A glutamate stands beside an exposed leucine on one helix of the viral terminal repeat-encoded protein, placing a negative charge within a binding site rich in aromatic and aliphatic side chains. This protein is the target, and the binder is a 126-residue nanobody. Every structure and every effect on binding described here is predicted by computation rather than measured.

Target sequence: MLKMKINQLNNAKKLYETLFAIEFDSTIEEDWTIDNDSLEAKLFLELSDEGKKVYAMSHAKQWANIVMDMEEEEYRSYYGNDLDYILEEM

Starting nanobody: QVQLVESGGGSVQAGGSLRLSCAASGNTRRIFVAGWFRQAPGKEREGVAALSAFFDFTYYADSVKGRFTVSLDNAKNTVYLQMNSLKPEDTALYYCAAKNPGPVGEKSLRKVDSYWGQGTQVTVSA

Structure prediction before any mutation:
């Protein structure tokens, strides 16, 4: 189970921190400025600096919940192979 | 999987009001951002309004600010677009859209899907 792979206490905290760093990377903000057609991009780009931090925290938390809750095969089918990158960064 | 079903479109005279509904079903707990696009004939698709159930912020296009309100009824898994003071320029096919949490941007073959309804027509006559 994906949950079992991450289910050491310090690894759960590390998962959240890893996803937050990915989300809040300035590269992500730059990508959305270039490709601003999505509702999520339009919402993010109008946020204040504090709002962007709240977005990144909230998004990383919900993303971590999916990683912890979803079966590995289902996750890979839906999100592709980014799981390997996440696990390596932890 | 998430399915989105729009309703509430129709014809109205300028100055009138309509409320669009977007009922979501399936794994709706995985929806992070939801909202509305519109597309008028011969124009590019335009984001109209968006919100999230997970943080307090809403987006509105400048052309609709003060006239349109997006809202969420969590009990019904339904997103609404209240459209007031309608203008002929608001005539368009209105689409509900939603997105899961996950990686964003153009890097590699990341498949973070947006879900889309089939659209509901709004026509505003002068």
């Amino acid at each position: 189970m994906l949950k079992m792979k991450i289910n050491q206490l310090n690894n759960a905290k590390k998962l959240y921190e890893t996803l937050f760093a990915i989300e809040f990377d300035s590269t992500i903000e730059e990508d959305w400025t270039i490709d601003n057609d999505s509702l999520e991009a339009k919402l993010f780009l109008e946020l204040s600096d504090e709002g962007k931090k709240v977005y990144a925290m909230s998004h990383a938390k919900q993303w971590a919940n999916i990683v912890m809750d979803m079966e590995e095969e289902e996750y890979r089918s839906y999100y592709g192979n980014d799981l390997d990158y996440i696990l390596e960064e932890m | 999987q998430v399915q989105l079903v729009e309703s509430g479109g129709g014809s109205v005279q300028a100055g009138g009001s309509l409320r669009l509904s977007c009922a979501a079903s399936g794994n709706t707990r995985r929806i992070f951002v939801a909202g509305w696009f519109r597309q008028a004939p011969g124009k590019e698709r335009e984001g109209v309004a968006a919100l999230s159930a997970f943080f307090d912020f809403t987006y509105y296009a400048d052309s609709v600010k003060g006239r349109f309100t997006v809202s969420l009824d969590n009990a019904k898994n339904t997103v609404y677009l209240q459209m007031n003071s309608l203008k002929p320029e608001d005539t368009a096919l209105y689409y509900c859209a939603a997105k899961n949490p996950g990686p964003v941007g153009e890097k590699s073959l990341r498949k973070v899907d947006s879900y889309w309804g089939q659209g509901t027509q709004v026509t505003v006559s002068a």

Numbering runs sequentially along each chain and follows no antibody scheme. In the starting design, which is the first lead, that glutamate, target E40, forms a salt bridge with binder K99, while target L39 lies against binder F37 and A50. CDR1 reaches from E40 to target E74, CDR2 lays aromatic rings along target residues from K42 to Q62, and CDR3 extends toward target W32, W63 and Y79.

The first variant combines two CDR3 mutations, P to E at position 101 and D to L at position 113. P101 rests against target Q62, W63 and I66, with a backbone hydrogen bond to Y79, whereas D113 has no consistent partner. The variant is a far poorer predicted binder and is dropped. It cannot be placed reliably on the target. A carboxylate in a largely nonpolar patch is a plausible cause, although the two mutations are not separated.

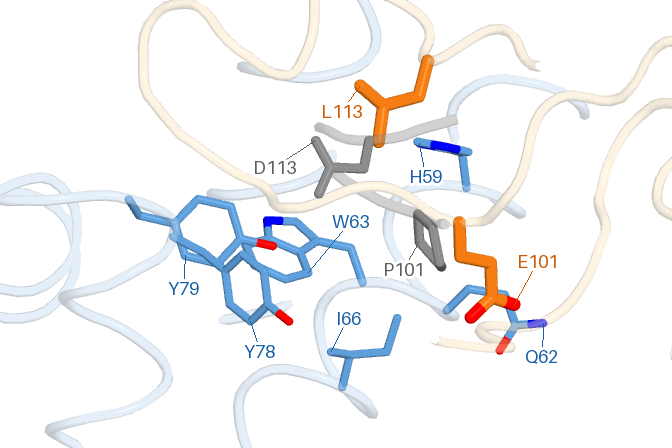
P to E at position 101 and D to L at position 113 are shown with old side chains gray, new ones orange, and target residues including Q62, W63, I66 and Y79 blue. Here and below, any dashes link polar atoms that lie close in one sampled model; the discussion ignores those that don't recur across predictions.

The next mutations are F to I at position 55 in CDR2 and V to R at position 104 in CDR3. F55 contacts target L43, Y55 and S58, and V104 touches only target W32. The result is a better predicted binder and becomes the current lead. I55 sits against target V54, Y55 and S58. R104 lies along target S26, T27 and W32, makes a backbone hydrogen bond to E23 and forms a salt bridge with E40. A long cationic side chain seems well suited to this acidic region, but either mutation could supply the gain.

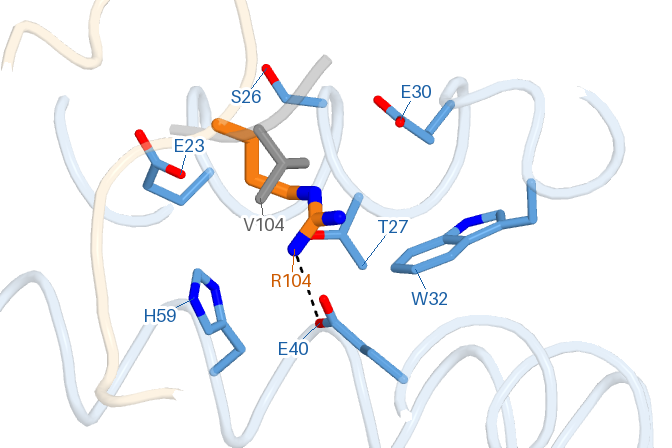
V to R at position 104 is shown with target E23, T27, W32 and E40.

On this background, F to N at position 32 in CDR1 accompanies P to I at position 101. F32 touches target Y55, S58, H59 and Q62, and P101 meets target Q62, W63 and I66. Together they give a better predicted binder, and both pass into the current lead. N32 hydrogen-bonds to target E40 and Y55, while I101 stays against Q62 and W63. Binder R45 also gains a salt bridge with target D37, and binder G105 a backbone hydrogen bond to target E23. The small amide may satisfy polar groups that a phenyl ring cannot, though its own share is unknown.

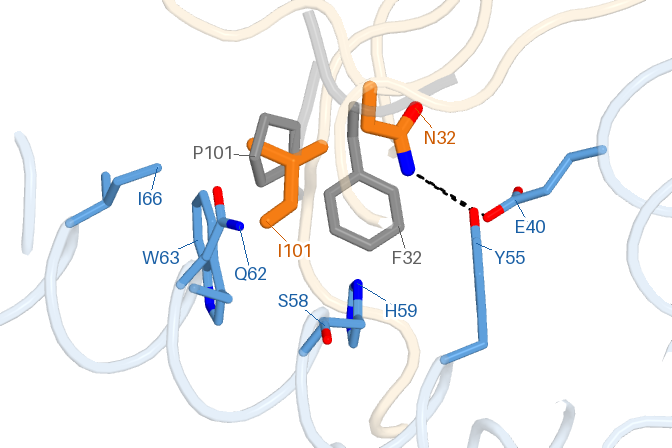
P to I at position 101 and F to N at position 32 appear with target E40, Y55, Q62 and W63.

S to P at position 108 alters a CDR3 residue that only grazes target Y78 and Y79. This is a much poorer predicted binder than the current lead, with no dependable binding orientation. Proline restricts the backbone and removes its amide hydrogen, so it may distort the loop even where the side chain contributes little.

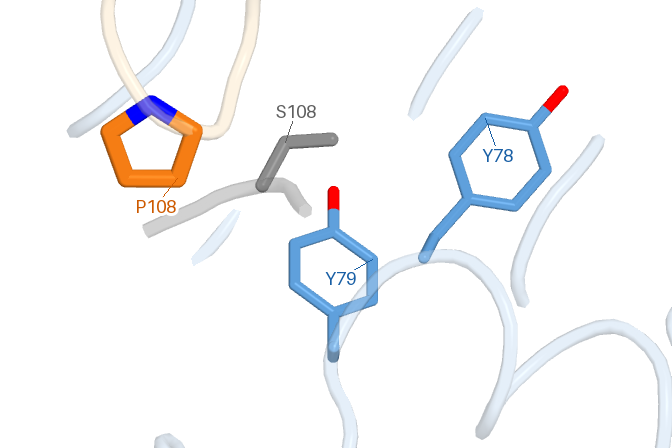
S to P at position 108 is overlaid on the earlier design's pose, near target Y78 and Y79.

In CDR1, R to V at position 30 replaces a side chain that leans on target I66 and forms a salt bridge with E74. The variant is a poorer predicted binder. V30 touches target Y78 instead, and binder R104 and G105 lose their backbone hydrogen bonds to target E23. Binder N27 picks up a hydrogen bond to target E74, which apparently does not make up for the lost charge pair and the changes in CDR3.

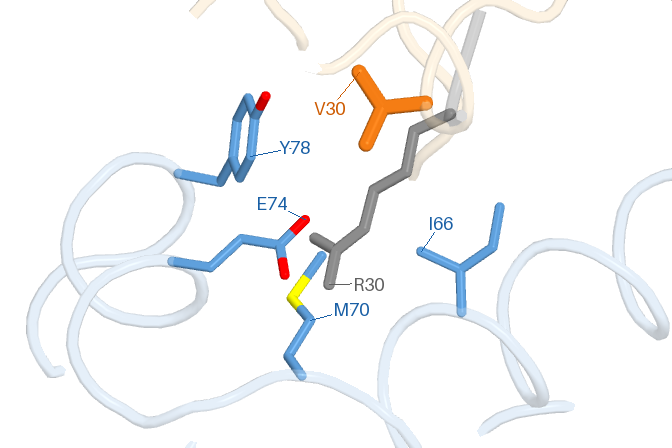
R to V at position 30 is shown with target I66, E74 and Y78, with the old binder overlaid on the new pose.

Another variant pairs R to S at position 30 with P to T at position 103. R30 engages target I66 and E74, and P103, in CDR3, nestles against target W63 and Y78. A far poorer predicted binder results. Both new side chains make only glancing contact, and binder R104 loses a salt bridge that it makes with target E30 in the current lead. Small polar groups probably replace neither the reach of arginine nor the fit of proline against aromatic rings.

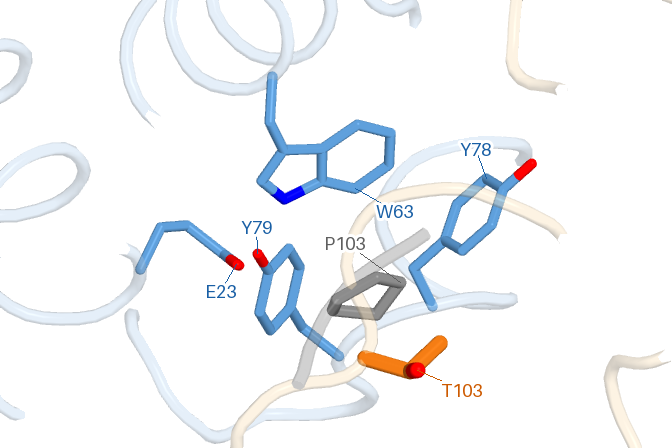
P to T at position 103 is shown with target E23, W63, Y78 and Y79.

I to M at position 101 comes with R to L at position 104. I101 touches target Q62 and W63, while R104 bridges to target E30 and E40, hydrogen-bonds to H59 and runs along S26, T27 and W32. The pair makes a poorer predicted binder. M101 adds contact with target H59 and I66, and L104 still meets T27, W32 and H59, but the salt bridges are gone. Loss of the charge between the glutamates is the likelier cause, although methionine is not tested alone.

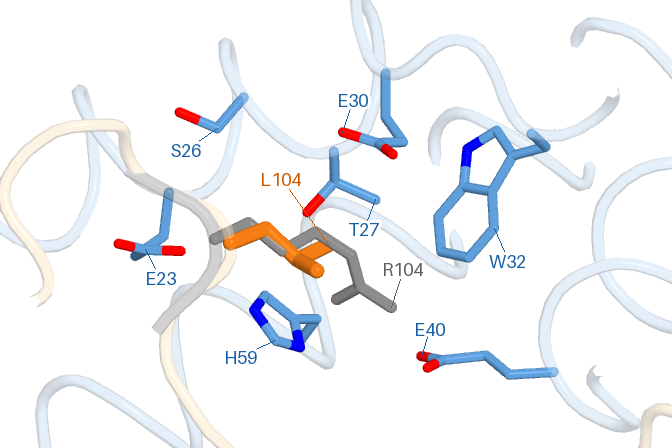
R to L at position 104 appears with target E30, W32, E40 and H59.

R to Y at position 30 is combined with A to L at position 50 in CDR2. The arginine contacts target I66 and E74, and the alanine touches target L39. Relative to the current lead, this is a poorer predicted binder. Y30 keeps I66 without the salt bridge, and L50 extends to target K42 and L43, while binder F37 and R45 lose target D37. The added bulk may displace the neighbouring framework, compounding the loss of charge.

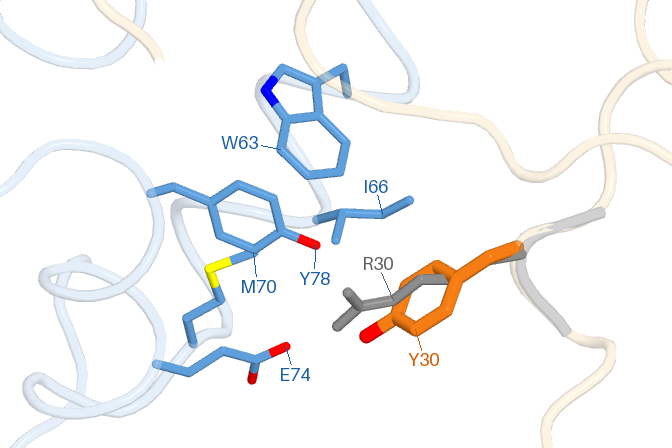
R to Y at position 30 is shown with target I66, M70 and E74.

R to D at position 110 reverses the charge of a CDR3 residue that hydrogen-bonds to target S77 and lies against S77 and Y78. The variant is about as good a predicted binder as the current lead, which is retained. D110 makes no lasting contact, and binder L109 loses its backbone hydrogen bond with target Y78. These interactions therefore seem to contribute little overall.

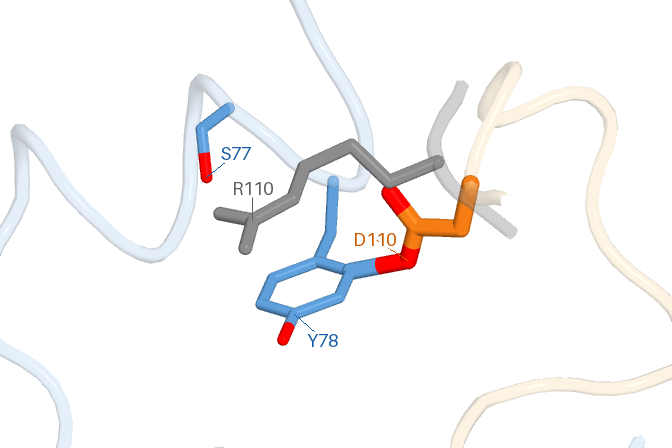
R to D at position 110 is shown with target S77 and Y78.

In CDR2, F to M at position 54 exchanges a ring that touches target Q62 for a flexible chain. This yields a comparable predicted binder and is not carried forward. M54 settles against target Y55, S58 and H59, perhaps trading one modest contact surface for another of similar worth.

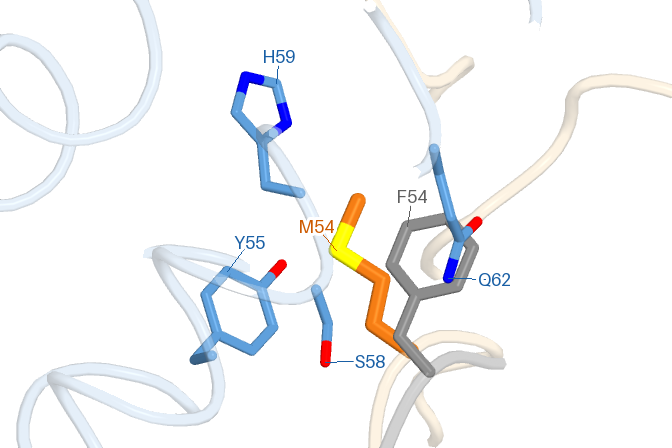
F to M at position 54 appears with target Y55, S58, H59 and Q62.

V to W at position 33 in CDR1 is tried with F to H at position 54. V33 sits against target L39 and E40, and F54 against target Q62. The combination is a much poorer predicted binder. W33 contacts target E40 and Y55 but no longer L39, while H54 keeps Q62. The indole may be too bulky beside E40, but the contacts alone do not explain so large a drop.

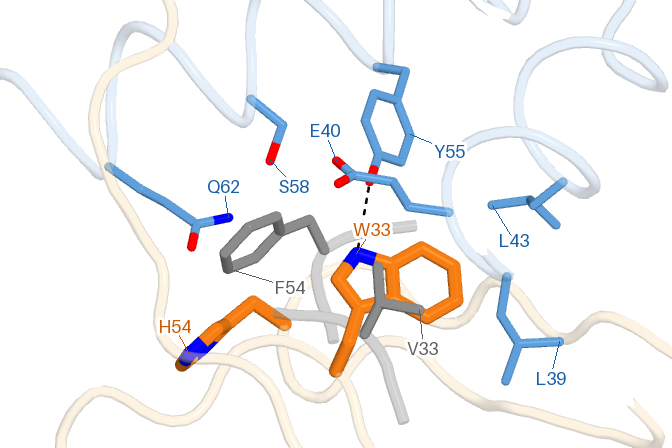
V to W at position 33 and F to H at position 54 are shown with target L39, E40, Y55 and Q62.

R to S at position 30 is next made alone, removing the side chain that meets target I66 and E74. It gives a far poorer predicted binder. S30 merely brushes target I66 and Y79, and binder K65 also loses a salt bridge with target E46. Serine has neither the charge of arginine nor the nonpolar surface of valine, which may explain the size of the loss. This mutation could by itself account for the earlier result with T103, leaving the effect of that threonine unresolved.

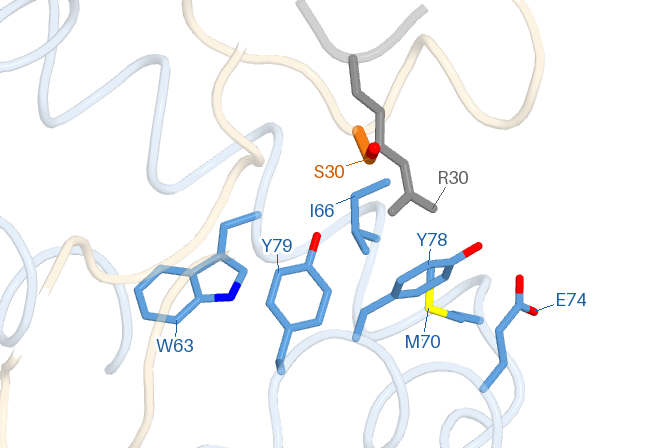
R to S at position 30 is shown with target I66, E74 and Y79.

G to I at position 35 in CDR1 and G to W at position 105 in CDR3 add side chains where there were none. G35 is in marginal contact with target L39, and G105 makes a backbone hydrogen bond to target E23. The variant proves a poorer predicted binder. I35 now rests on L39, and W105 keeps the hydrogen bond while covering target I22, Y79, D82 and L83. However, binder F37 loses target D37 and binder K65 loses target E46, suggesting that the extra bulk disturbs the seating of the framework.

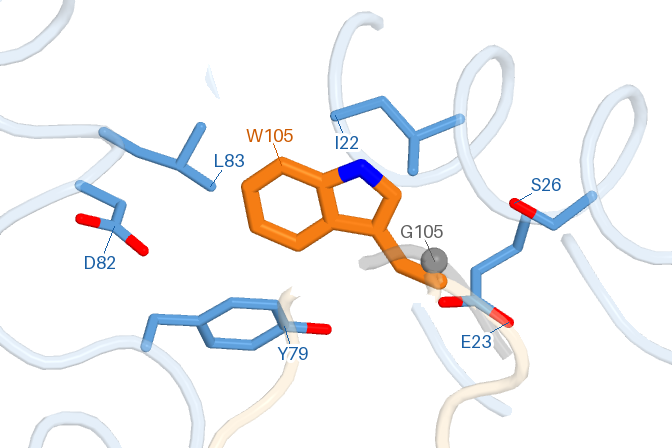
G to W at position 105 appears with target I22, E23, Y79, D82 and L83.

R to K at position 110 keeps the charge of the residue that contacts target S77 and Y78. It is neither a better nor a poorer predicted binder to any clear degree, and the current lead stands. K110 reproduces the contacts of arginine, including the hydrogen bond to S77. Taken with the aspartate variant, this points to a tolerant position.

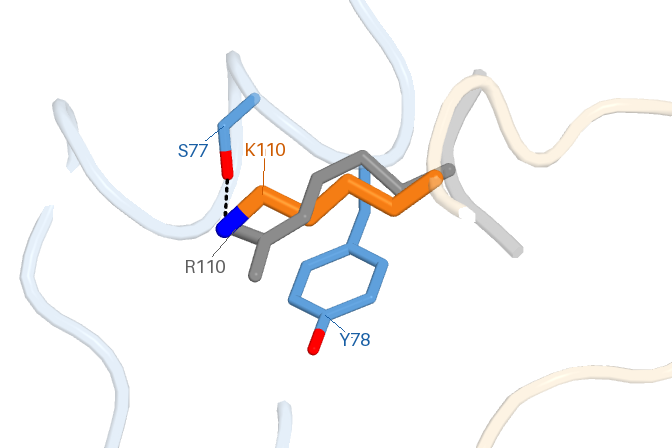
R to K at position 110 is shown with target S77 and Y78.

E to L at position 106 changes a CDR3 residue with no stable target contact. The variant is a better predicted binder and takes over as the current lead. L106 fits against target I22, Y79 and L83, and binder S108 gains a hydrogen bond to the backbone of target Y78. Leucine probably buries a hydrophobic patch that glutamate cannot use, especially with target D82 nearby. Binder W105 reaches the same patch in the earlier variant, but position 106 offers access without replacing a glycine.

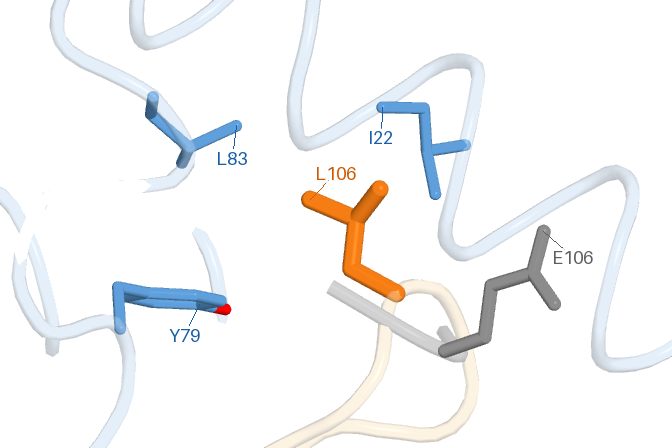
E to L at position 106 is shown with target I22, Y79 and L83.

Y to M at position 59 in CDR2 is joined by A to G at position 97 at the base of CDR3. Y59 lies across target K42, L43 and E46, whereas A97 scarcely reaches target L39. The outcome is a poorer predicted binder. Both positions keep their partners, but binder K65 loses its salt bridge with target E46 and binder S108 its hydrogen bond to target Y78. A rigid ring may cover this helix better than methionine, or glycine may loosen the loop.

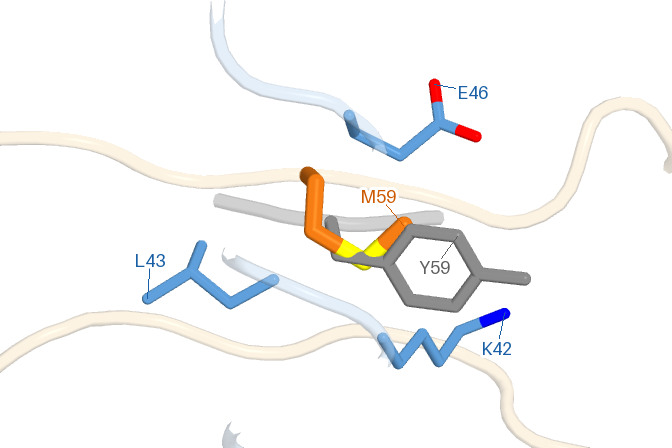
Y to M at position 59 appears with target K42, L43 and E46.

R to I at position 30 is paired with R to H at position 104. R30 contacts target I66 and E74, and R104 bridges to target E30 and E40 while lying against T27, W32 and H59. This variant is a poorer predicted binder than the current lead. I30 touches target Q62, and binder R29 takes up the salt bridge with E74. H104 occupies much the same site as the arginine and hydrogen-bonds to target T27 and E40, but forms no salt bridge. A shorter, mostly neutral ring probably suits the glutamates less well, though either mutation may contribute.

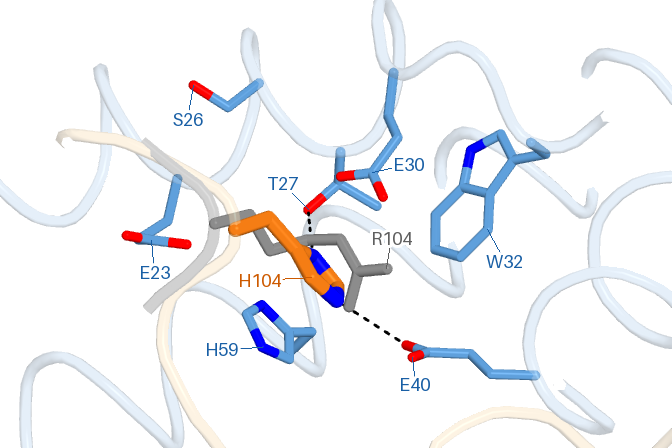
R to H at position 104 is shown with target T27, E30, W32, E40 and H59.

The best design overall is thus the variant that introduces L106, a far better predicted binder than the starting nanobody, with a confidently modelled interface. It carries F to N at position 32, F to I at position 55, P to I at position 101, V to R at position 104 and E to L at position 106.

Final nanobody: QVQLVESGGGSVQAGGSLRLSCAASGNTRRINVAGWFRQAPGKEREGVAALSAFIDFTYYADSVKGRFTVSLDNAKNTVYLQMNSLKPEDTALYYCAAKNIGPRGLKSLRKVDSYWGQGTQVTVSA

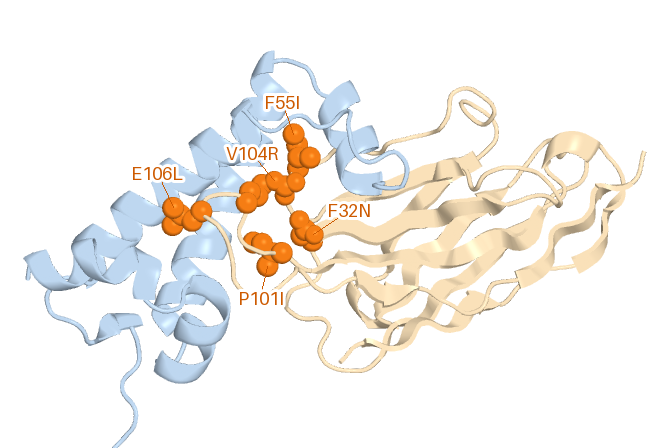
The whole final complex is shown with the target pale blue, the binder pale orange, and side chains that differ from the start as orange spheres.

Against this target, the predictions favor long cationic side chains directed at the acidic residues. Binder R30, facing target E74, has the most direct support, since both single replacements give poorer predicted binders. Binder R104, between target E30 and E40, is favored consistently, though only in paired mutations. Binder K99 and the small polar N32 also engage E40, while framework R45 and K65 pair with target D37 and E46.

Among these charges, the predictions favor nonpolar side chains of moderate size, most clearly L106 on target I22, Y79 and L83. The best design also places I101 and P103 against target W63, I55 against target L47, V54 and Y55, and the ring of Y59 across target K42, L43 and E46. Binder position 110 accepts either charge, and position 54 accepts methionine. The models disfavor proline at position 108 and, on the less certain evidence of paired mutations, glutamate at 101, tryptophan at 105, and larger side chains at positions 33, 35 and 50 around target L39, where the original small residues are best kept.